# Shaping a nanobody against Spiroplasma Prp

The target is the ribosomal-processing cysteine protease Prp from an unclassified Spiroplasma.

Target sequence: MIVIMVRFQIQRQQNNYYQVIVSGHSGFKAKGQDIVCSAVSAVVFGTLNALDRQCQDSISISVKDDIIIKVLEVQAVNQIVLNTMVYQLQTIAEQYPQNIEIKEI

Starting nanobody, numbered sequentially along the chain: QVQLVESGGGLVQAGGSLRLSCAASGSTSIIYQMGWYRQAPGKQRELVAAIDILGYIKYADSVKGRFTLSRDNAKNTVYLQMNSLKPEDTAVYYCNVLMRKSYWGQGTQVTVSS

Co-folded model of the target and the binder:
């Protein structure tokens, strides 16, 4: 049984990131999945903090039902930070492919 | 600036329950984590329970199954339901809200008598 706990929808054009939507804030408790939840939370939290500190004028972050990261102006720094997040999430997904969905749209 | 309003502490007999509340106001910054730490006299402050921006909740091992953390996002408020209280739970409980930096409440005393 596949139990997706968190989804990342990534919008790219010509190798640039323009939007990342993070969904998966269900109170669904993945029994025995504390490691996965902790790893994903650390990556997302750290990335949002880095964007907020280093990219505040070129990135918009909305936290309502979903977390929506929008690139207002493509800049090297915001692209590196977002690409790093994606690589880290892909690394986690290699170990837990049934819990994390990363989809390009 | 950021204001944290804590409530719900007090004196309770062992086996009893208390519910702590912490509301954050005065900022439009993103809240990355909210939760509770506690500190007993002569001991270091320790995590009790925290909920992060993705909704993942972590608990100290000593409180798992007895304490429940919940969040009301509309009010930027977290609640700690503390059941089956033990004398070892006696401490000052501090609300913690993590934005760009940590903000701490003034603390509320929880005393559990035997």
């Amino acid at each position: 049984m596949i139990v997706i706990m968190v989804r990342f929808q990534i919008q790219r054009q010509q190798n640039n990131y323009y939007q990342v939507i993070v969904s998966g804030h269900s109170g669904f408790k993945a029994k025995g999945q504390d490691i996965v939840c902790s790893a994903v939370s650390a990556v997302v939290f750290g990335t949002l903090n880095a964007l907020d500190r280093q990219c505040q004028d070129s990135i918009s972050i909305s936290v309502k039902d979903d977390i929506i990261i929008k690139v207002l102006e493509v800049q090297a720094v915001n692209q590196i930070v977002l690409n790093t997040m994606v690589y880290q999430l892909q690394t986690i997904a290699e170990q837990y492919p049934q819990n994390i969905e990363i989809k390009e749209i | 600036q950021v204001q944290l309003v804590e409530s719900g502490g007090g004196l309770v007999q062992a086996g009893g329950s208390l519910r702590l509340s912490c509301a954050a106001s005065g900022s439009t910054s993103i809240i990355y984590q909210m939760g509770w730490y506690r500190q007993a006299p002569g001991k270091q402050r320790e995590l009790v329970a925290a909920i992060d921006i993705l909704g993942y909740i972590k608990y100290a091992d000593s409180v798992k199954g007895r304490f429940t953390l919940s969040r009301d996002n509309a009010k930027n408020t977290v609640y700690l339901q503390m059941n089956s209280l033990k004398p070892e739970d006696t401490a000052v409980y501090y609300c913690n809200v993590l934005m760009r930096k940590s903000y701490w409440g003034q603390g509320t005393q929880v005393t559990v008598s035997s």

Every structure and binding effect here is computed rather than measured.

## 1. I30L+L54E

The binder's Ile30, in CDR1, touches target Ile61, while its Leu54, in CDR2, rests on target Val40, Ser41 and Val44. What does I30L+L54E do?

The predicted effect is strongly negative, so the starting design remains the parent. No reliable pose emerges. Placing a charged glutamate against two valines is a likely cause, though the substitutions are not tested separately.

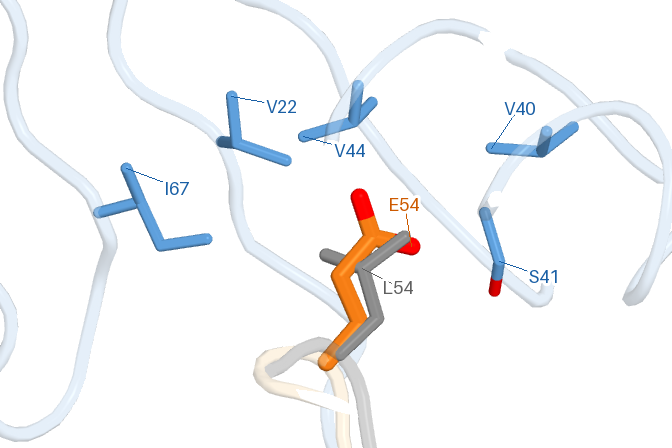
L54E overlaid on the parent's pose near target Val40, Ser41 and Val44, with the old side chain gray, the new one orange and target residues blue. Throughout, dashed lines are the polar contacts of just the one model drawn; the description keeps to bonds found in a majority of the models.

## 2. Y32L+Y56F+K101R

Binder Tyr32 (CDR1) meets target Phe45, Leu48 and Asn49, binder Tyr56 (CDR2) meets target Cys37 and Ser38, and binder Lys101 (CDR3) has no lasting partner. How does Y32L+Y56F+K101R fare?

Its predicted effect is positive, and this mutant becomes the parent. Leu32 keeps target Phe45 and Leu48, Phe56 lies against target Met5 and Cys37, and Arg101 stays unengaged. Shedding two hydroxyls may suit these nonpolar surfaces, even though binder Arg100 now sits near the like-charged target Arg53.

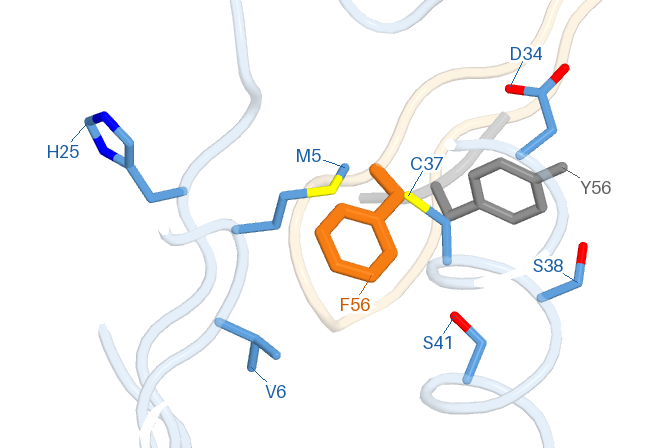
Y56F beside target Met5, Cys37 and Ser38.

## 3. I30L+F56W+L98I

Binder Ile30 contacts target Ile61, Phe56 covers target Met5 and Cys37, and Leu98 in CDR3 leans on target Phe45. What comes of the hydrophobic swaps I30L+F56W+L98I?

The predicted effect is negative. Leu30 and Trp56 reach more of the target, but Ile98 leaves target Phe45, and binder Leu54 loses target Val40 and Ser41. The added contacts apparently cannot repay the lost central packing.

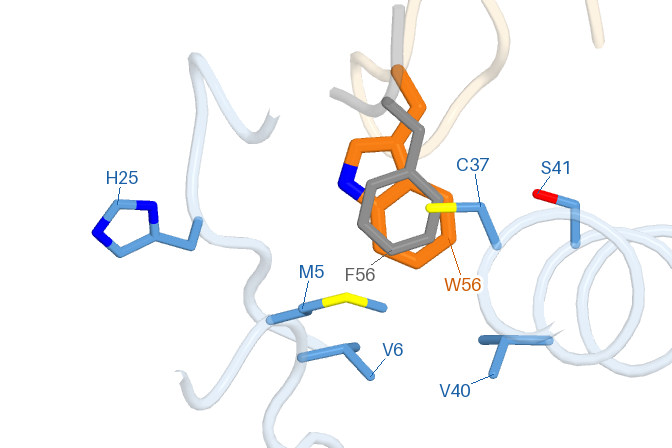
F56W with target Met5, Val6, Cys37 and Val40.

## 4. L32G+D52G+F56Y

The binder's Asp52, in CDR2, hydrogen-bonds to target Ser41 and touches target Phe45. Its Leu32 sits on target Phe45 and Leu48, and its Phe56 on target Met5 and Cys37. What follows from L32G+D52G+F56Y?

A large negative effect is predicted, with no dependable placement. The glycines probably strip away packing and loosen both loops.

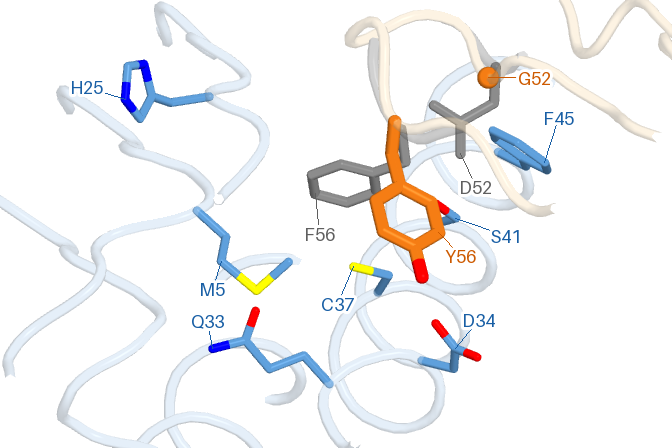
F56Y+D52G overlaid on the parent's pose near target Cys37, Ser41 and Phe45.

## 5. F56L+M99A

With binder Phe56 against target Met5 and Cys37, and Met99 in CDR3 only grazing target Asn49, how does F56L+M99A turn out?

The effect is predicted to be negative. Leu56 touches target Cys37 and Ser41 but not Met5, while Ala99 still grazes target Asn49. Binder Asp52 and Ile53 both leave target Phe45, so the ring at 56 may help seat CDR2.

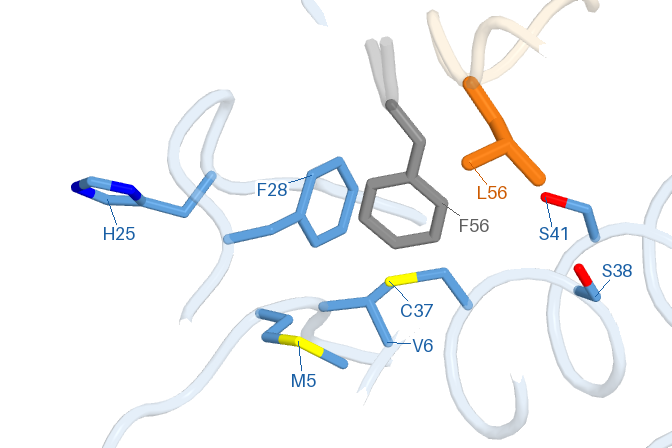
F56L among target Met5, Cys37 and Ser41.

## 6. D52Y+R100E

Binder Asp52 engages target Ser41 and Phe45. Binder Arg100, in CDR3, forms a salt bridge with the target's own Asp52, close to target Arg53. Where does D52Y+R100E lead?

It leads to a strongly negative predicted effect and an uncertain pose. Tyrosine may be too bulky beside target Ser41, and glutamate could repel target Asp52.

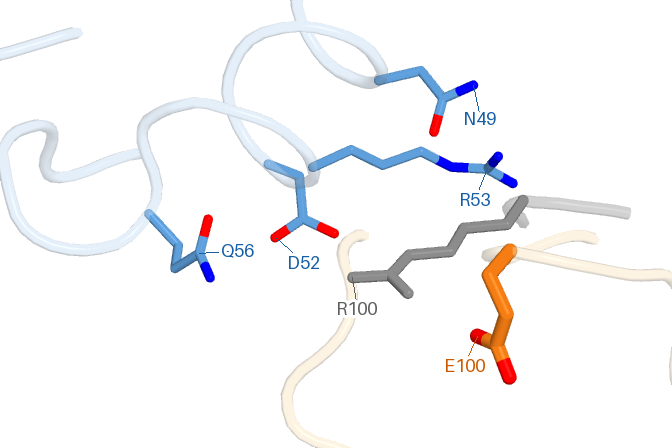
R100E near target Asn49, Asp52 and Arg53.

## 7. L32N+D52Y+F56E

What happens when L32N+D52Y+F56E replaces the binder's leucine on target Phe45 and Leu48, its aspartate on target Ser41 and Phe45, and its phenylalanine on target Met5 and Cys37?

The predicted effect is heavily negative, and the mutant cannot be placed with confidence. Polar groups at 32 and 56 would probably give up water without finding good partners.

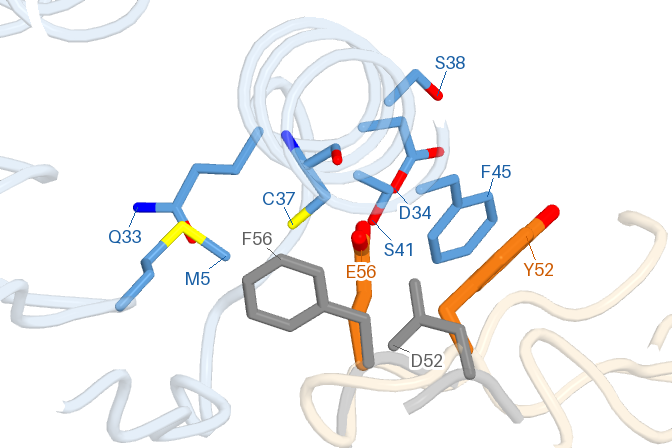
F56E+D52Y overlaid on the parent's pose beside target Met5, Cys37, Ser41 and Phe45.

## 8. L32W+F56L+M99Q

Binder Leu32 lies on target Phe45 and Leu48, Phe56 on target Met5 and Cys37, and Met99 lightly on target Asn49. How does L32W+F56L+M99Q compare?

Its predicted effect is strongly negative. Trp32 gains no partners for its extra bulk, Leu56 keeps only target Cys37, and Gln99 has no stable contact. Crowding at 32 may compound thinner packing at 56.

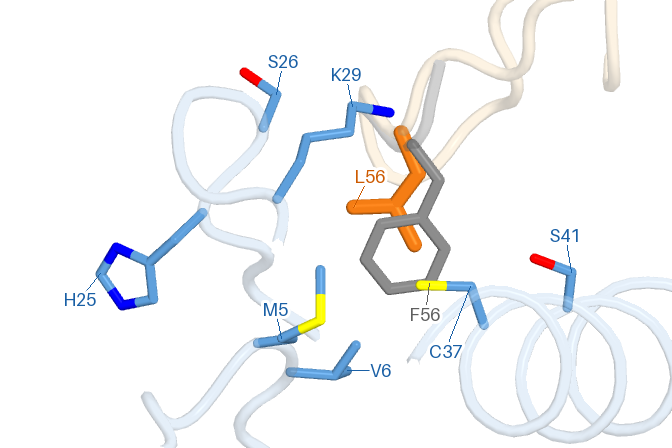
F56L beside target Met5, His25 and Cys37.

## 9. G55K+R100N

Gly55 in the binder's CDR2 just brushes target Ser26, while binder Arg100 pairs with target Asp52 near target Arg53. What does G55K+R100N bring?

The predicted effect is positive, making this the new parent. Lys55 hydrogen-bonds to the backbone of target Asp65. Asn100 merely skims target Asn49, giving up both the salt bridge and the like-charged neighbour. The new bond, relief from repulsion, or both could be responsible.

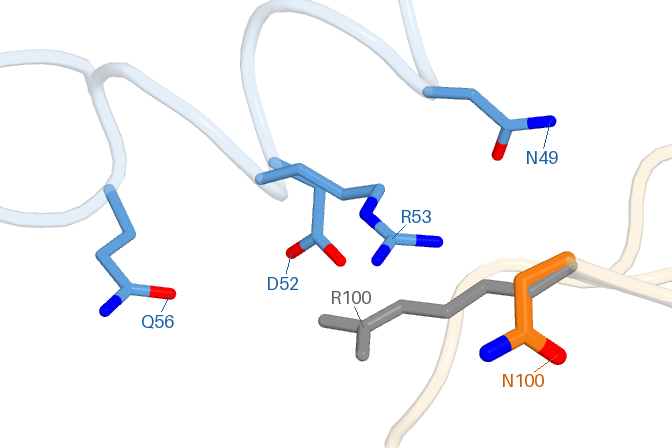
R100N with target Asn49, Asp52 and Arg53.

## 10. L32R+K55G

Binder Leu32 still covers target Phe45 and Leu48, and Lys55 holds the backbone of target Asp65. What is the effect of L32R+K55G?

It is predicted to be sharply negative. Arg32 retains only target Phe45, Gly55 makes no lasting contact, and the pose shifts. Binder Asn73 reaches target Lys64, but binder Asp52, Ile53 and Leu98 all leave target Phe45, suggesting that a charge disrupts this hydrophobic cluster.

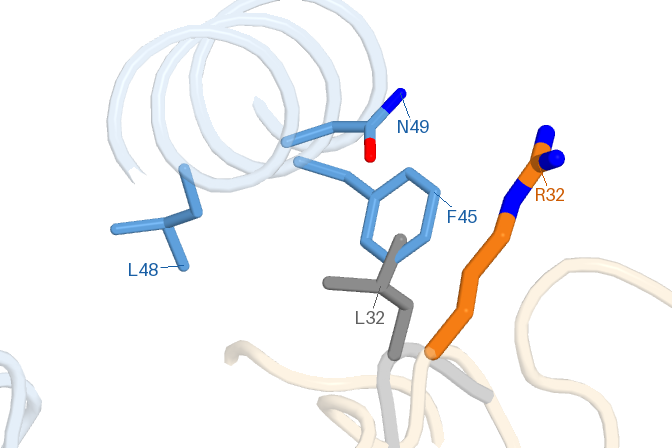
L32R near target Phe45, Leu48 and Asn49.

## 11. L32I+D52N+L98G

Binder Leu32, Asp52 and Leu98 all touch target Phe45, with Leu32 also on target Leu48 and Asp52 bonded to target Ser41. How does L32I+D52N+L98G perform?

A strongly negative effect is predicted. Asn52 preserves the aspartate's contacts, whereas Ile32 loses target Leu48, Gly98 loses target Phe45, and binder Leu54 slips off target Val40 and Ser41. Disturbed packing seems the likeliest explanation.

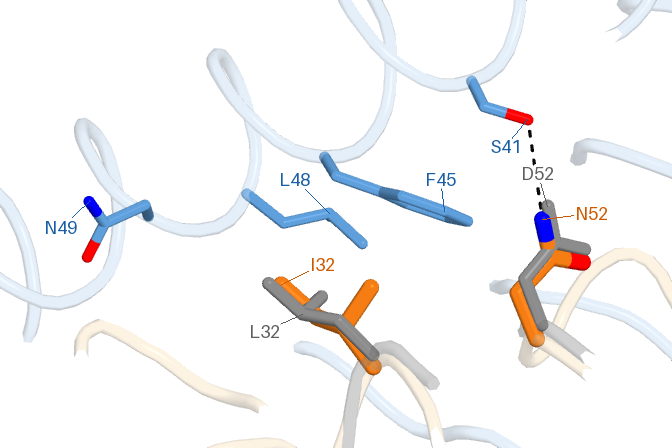
D52N+L32I with target Ser41, Phe45 and Leu48.

## 12. I30W+F56T

In this parent, Ile30 touches target Ile61 and Phe56 rests on target Cys37 and Val40. What results from enlarging one and shrinking the other with I30W+F56T?

The predicted effect is very negative. Trp30 adds target Leu48, Asp52 and Val63, but Thr56 has no consistent partner. Extra surface at 30 seems unable to replace the ring at 56.

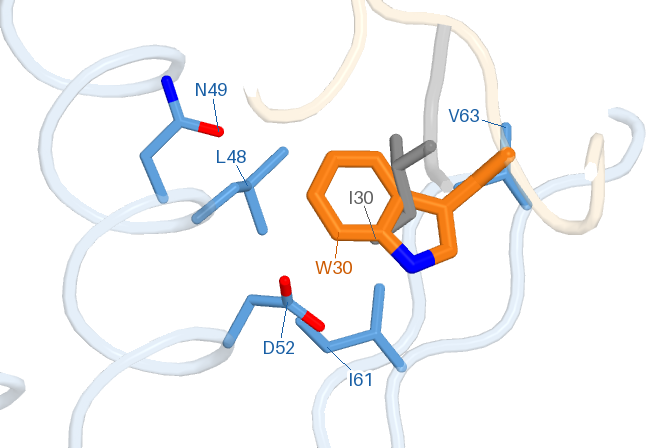
I30W among target Leu48, Asp52, Ile61 and Val63.

## 13. L32M+L54I+F56L

Binder Leu32 meets target Phe45 and Leu48, Leu54 meets target Val40, Ser41 and Val44, and Phe56 meets target Cys37 and Val40. What if all stay hydrophobic, as in L32M+L54I+F56L?

The effect is predicted to be strongly negative. Met32 and Ile54 keep the same partners, and Leu56 loses only target Val40. Exact shape may matter, but the contacts do not explain so large a drop.

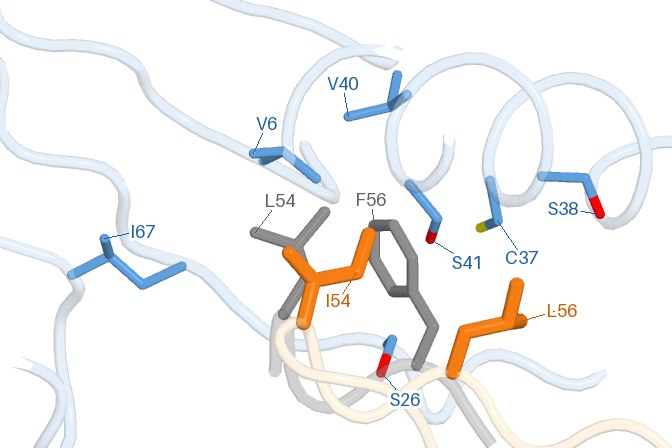
L54I+F56L beside target Cys37, Val40 and Ser41.

## 14. L54Q+I57E

Binder Leu54 sits against target Val40, Ser41 and Val44, while the backbone of Ile57, also in CDR2, hydrogen-bonds to target Lys29. How does L54Q+I57E fare?

Its predicted effect is deeply negative, without a trustworthy pose. A backbone bond need not depend on the side chain, so suspicion falls mainly on polar glutamine facing the valines.

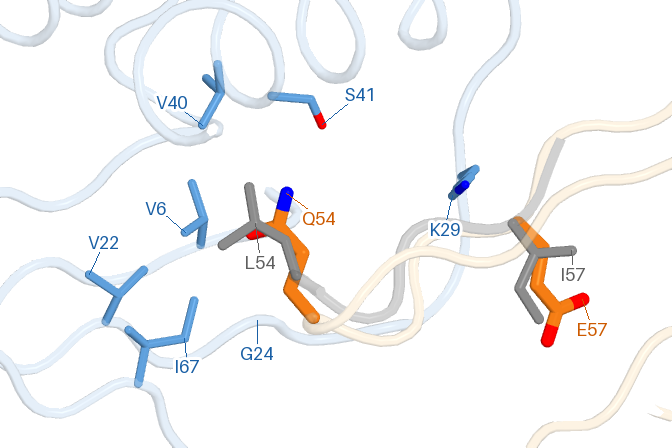
L54Q+I57E overlaid on the parent's pose near target Lys29, Val40 and Ser41.

## 15. L32D+D52G+F56V

What does L32D+D52G+F56V do, given that binder Leu32 contacts target Phe45 and Leu48, binder Asp52 target Ser41 and Phe45, and binder Phe56 target Cys37 and Val40?

It has a large negative predicted effect, and no convincing complex forms in the model. A charge on a nonpolar patch, a missing hydrogen bond and a shorter side chain at 56 could each contribute.

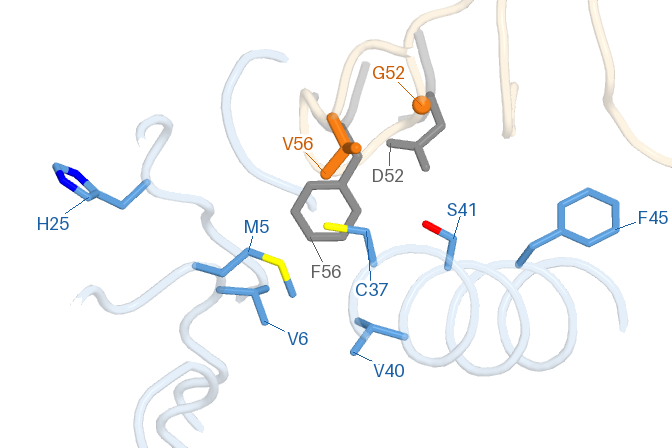
F56V+D52G with target Cys37, Val40, Ser41 and Phe45.

## 16. K55G+M99Q

Binder Lys55 bonds to the backbone of target Asp65, and Met99 scarcely reaches target Asn49. What comes of K55G+M99Q?

Here the predicted effect is negative. Gly55 trades the bond for a faint touch on target Ser26, while Gln99 sits as lightly as methionine does. This suggests that Lys55 contributes, although the second substitution prevents a clean test.

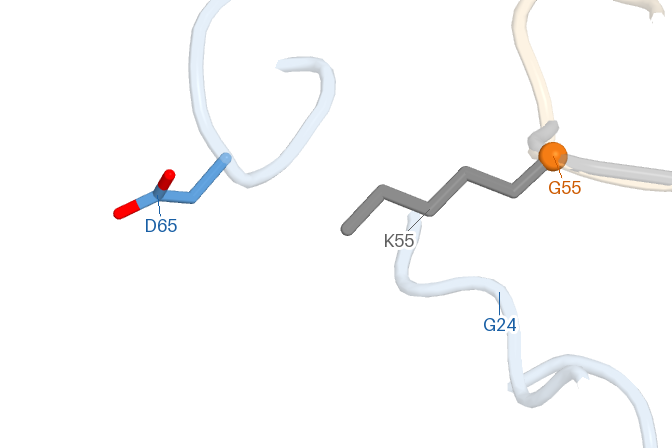
K55G near target Gly24 and Asp65.

## 17. L54K+K58L

Binder Leu54 nestles against target Val40, Ser41 and Val44, whereas Lys58 in CDR2 has no regular partner. What happens when L54K+K58L exchanges their side chains?

The predicted effect is strongly negative, and the pose is unresolved. Like glutamate and glutamine, lysine at 54 probably brings a water-loving group onto a surface better suited to hydrocarbon.

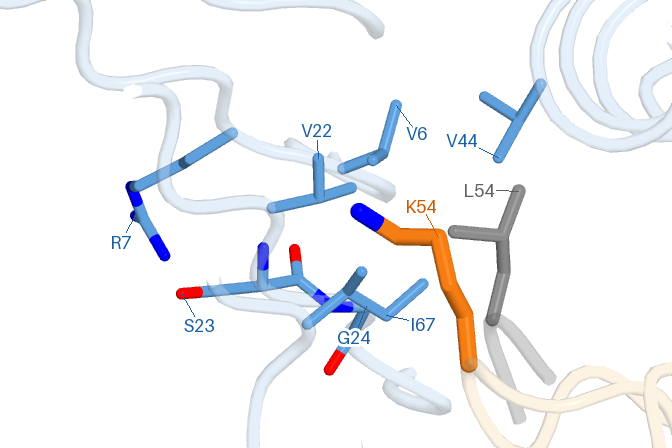
L54K overlaid on the parent's pose beside target Val22, Val44 and Ile67.

## 18. L32M+I53L+N100H

Binder Leu32 touches target Phe45 and Leu48, Ile53 in CDR2 spans target Phe45, Val63 and Ile67, and Asn100 grazes target Asn49. How does L32M+I53L+N100H turn out?

A strongly negative effect is predicted. Met32 adds target Asn49, and His100 hydrogen-bonds to target Asp52 and leans on target Arg53. However, binder Leu53 and Leu98 both lose target Phe45, which may outweigh those gains.

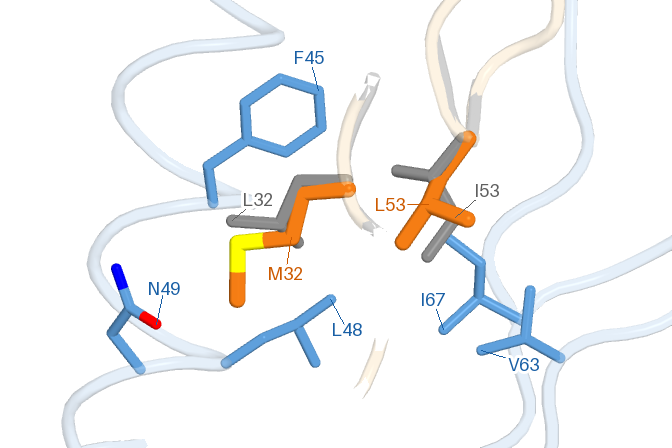
I53L+L32M among target Phe45, Leu48, Val63 and Ile67.

## What this target wants

The best design is mutant 9, which carries Y32L+G55K+Y56F+R100N+K101R. It is predicted to be far better than the start, with moderate confidence in its modelled interface.

Final sequence: QVQLVESGGGLVQAGGSLRLSCAASGSTSIILQMGWYRQAPGKQRELVAAIDILKFIKYADSVKGRFTLSRDNAKNTVYLQMNSLKPEDTAVYYCNVLMNRSYWGQGTQVTVSS

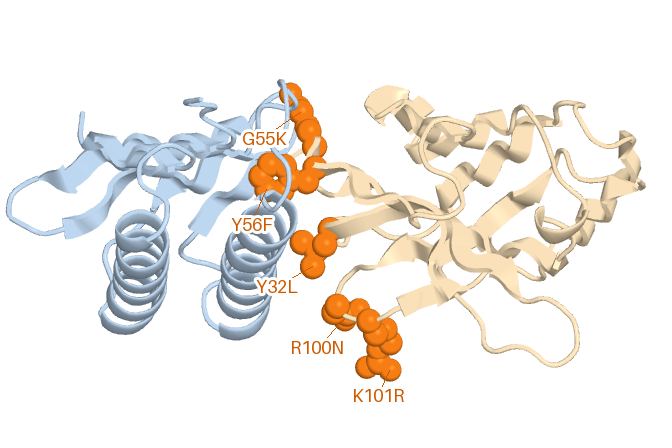
The whole final complex, with the target pale blue, the binder pale orange and side chains that differ from the start as orange spheres.

Every mutant combines substitutions, so preferences at single positions are inferences. The predictions favor medium-sized aliphatic side chains around target Phe45: binder Leu32, Ile53 and Leu98, with Ile30 on target Ile61. Along the same target helix, they favor binder Leu54 on target Val40 and Val44, and binder Phe56 on target Cys37 and Val40.

The favored polar contacts run from binder Asp52 to target Ser41, from binder Lys55 to the backbone of target Asp65, and from the backbone of binder Ile57 to target Lys29. A salt bridge from binder position 100 appears dispensable.

The predictions disfavor charged or strongly polar side chains at binder positions 32, 54 and 56, glycine or tyrosine at 52, and extra peripheral contacts gained at the cost of packing on target Phe45.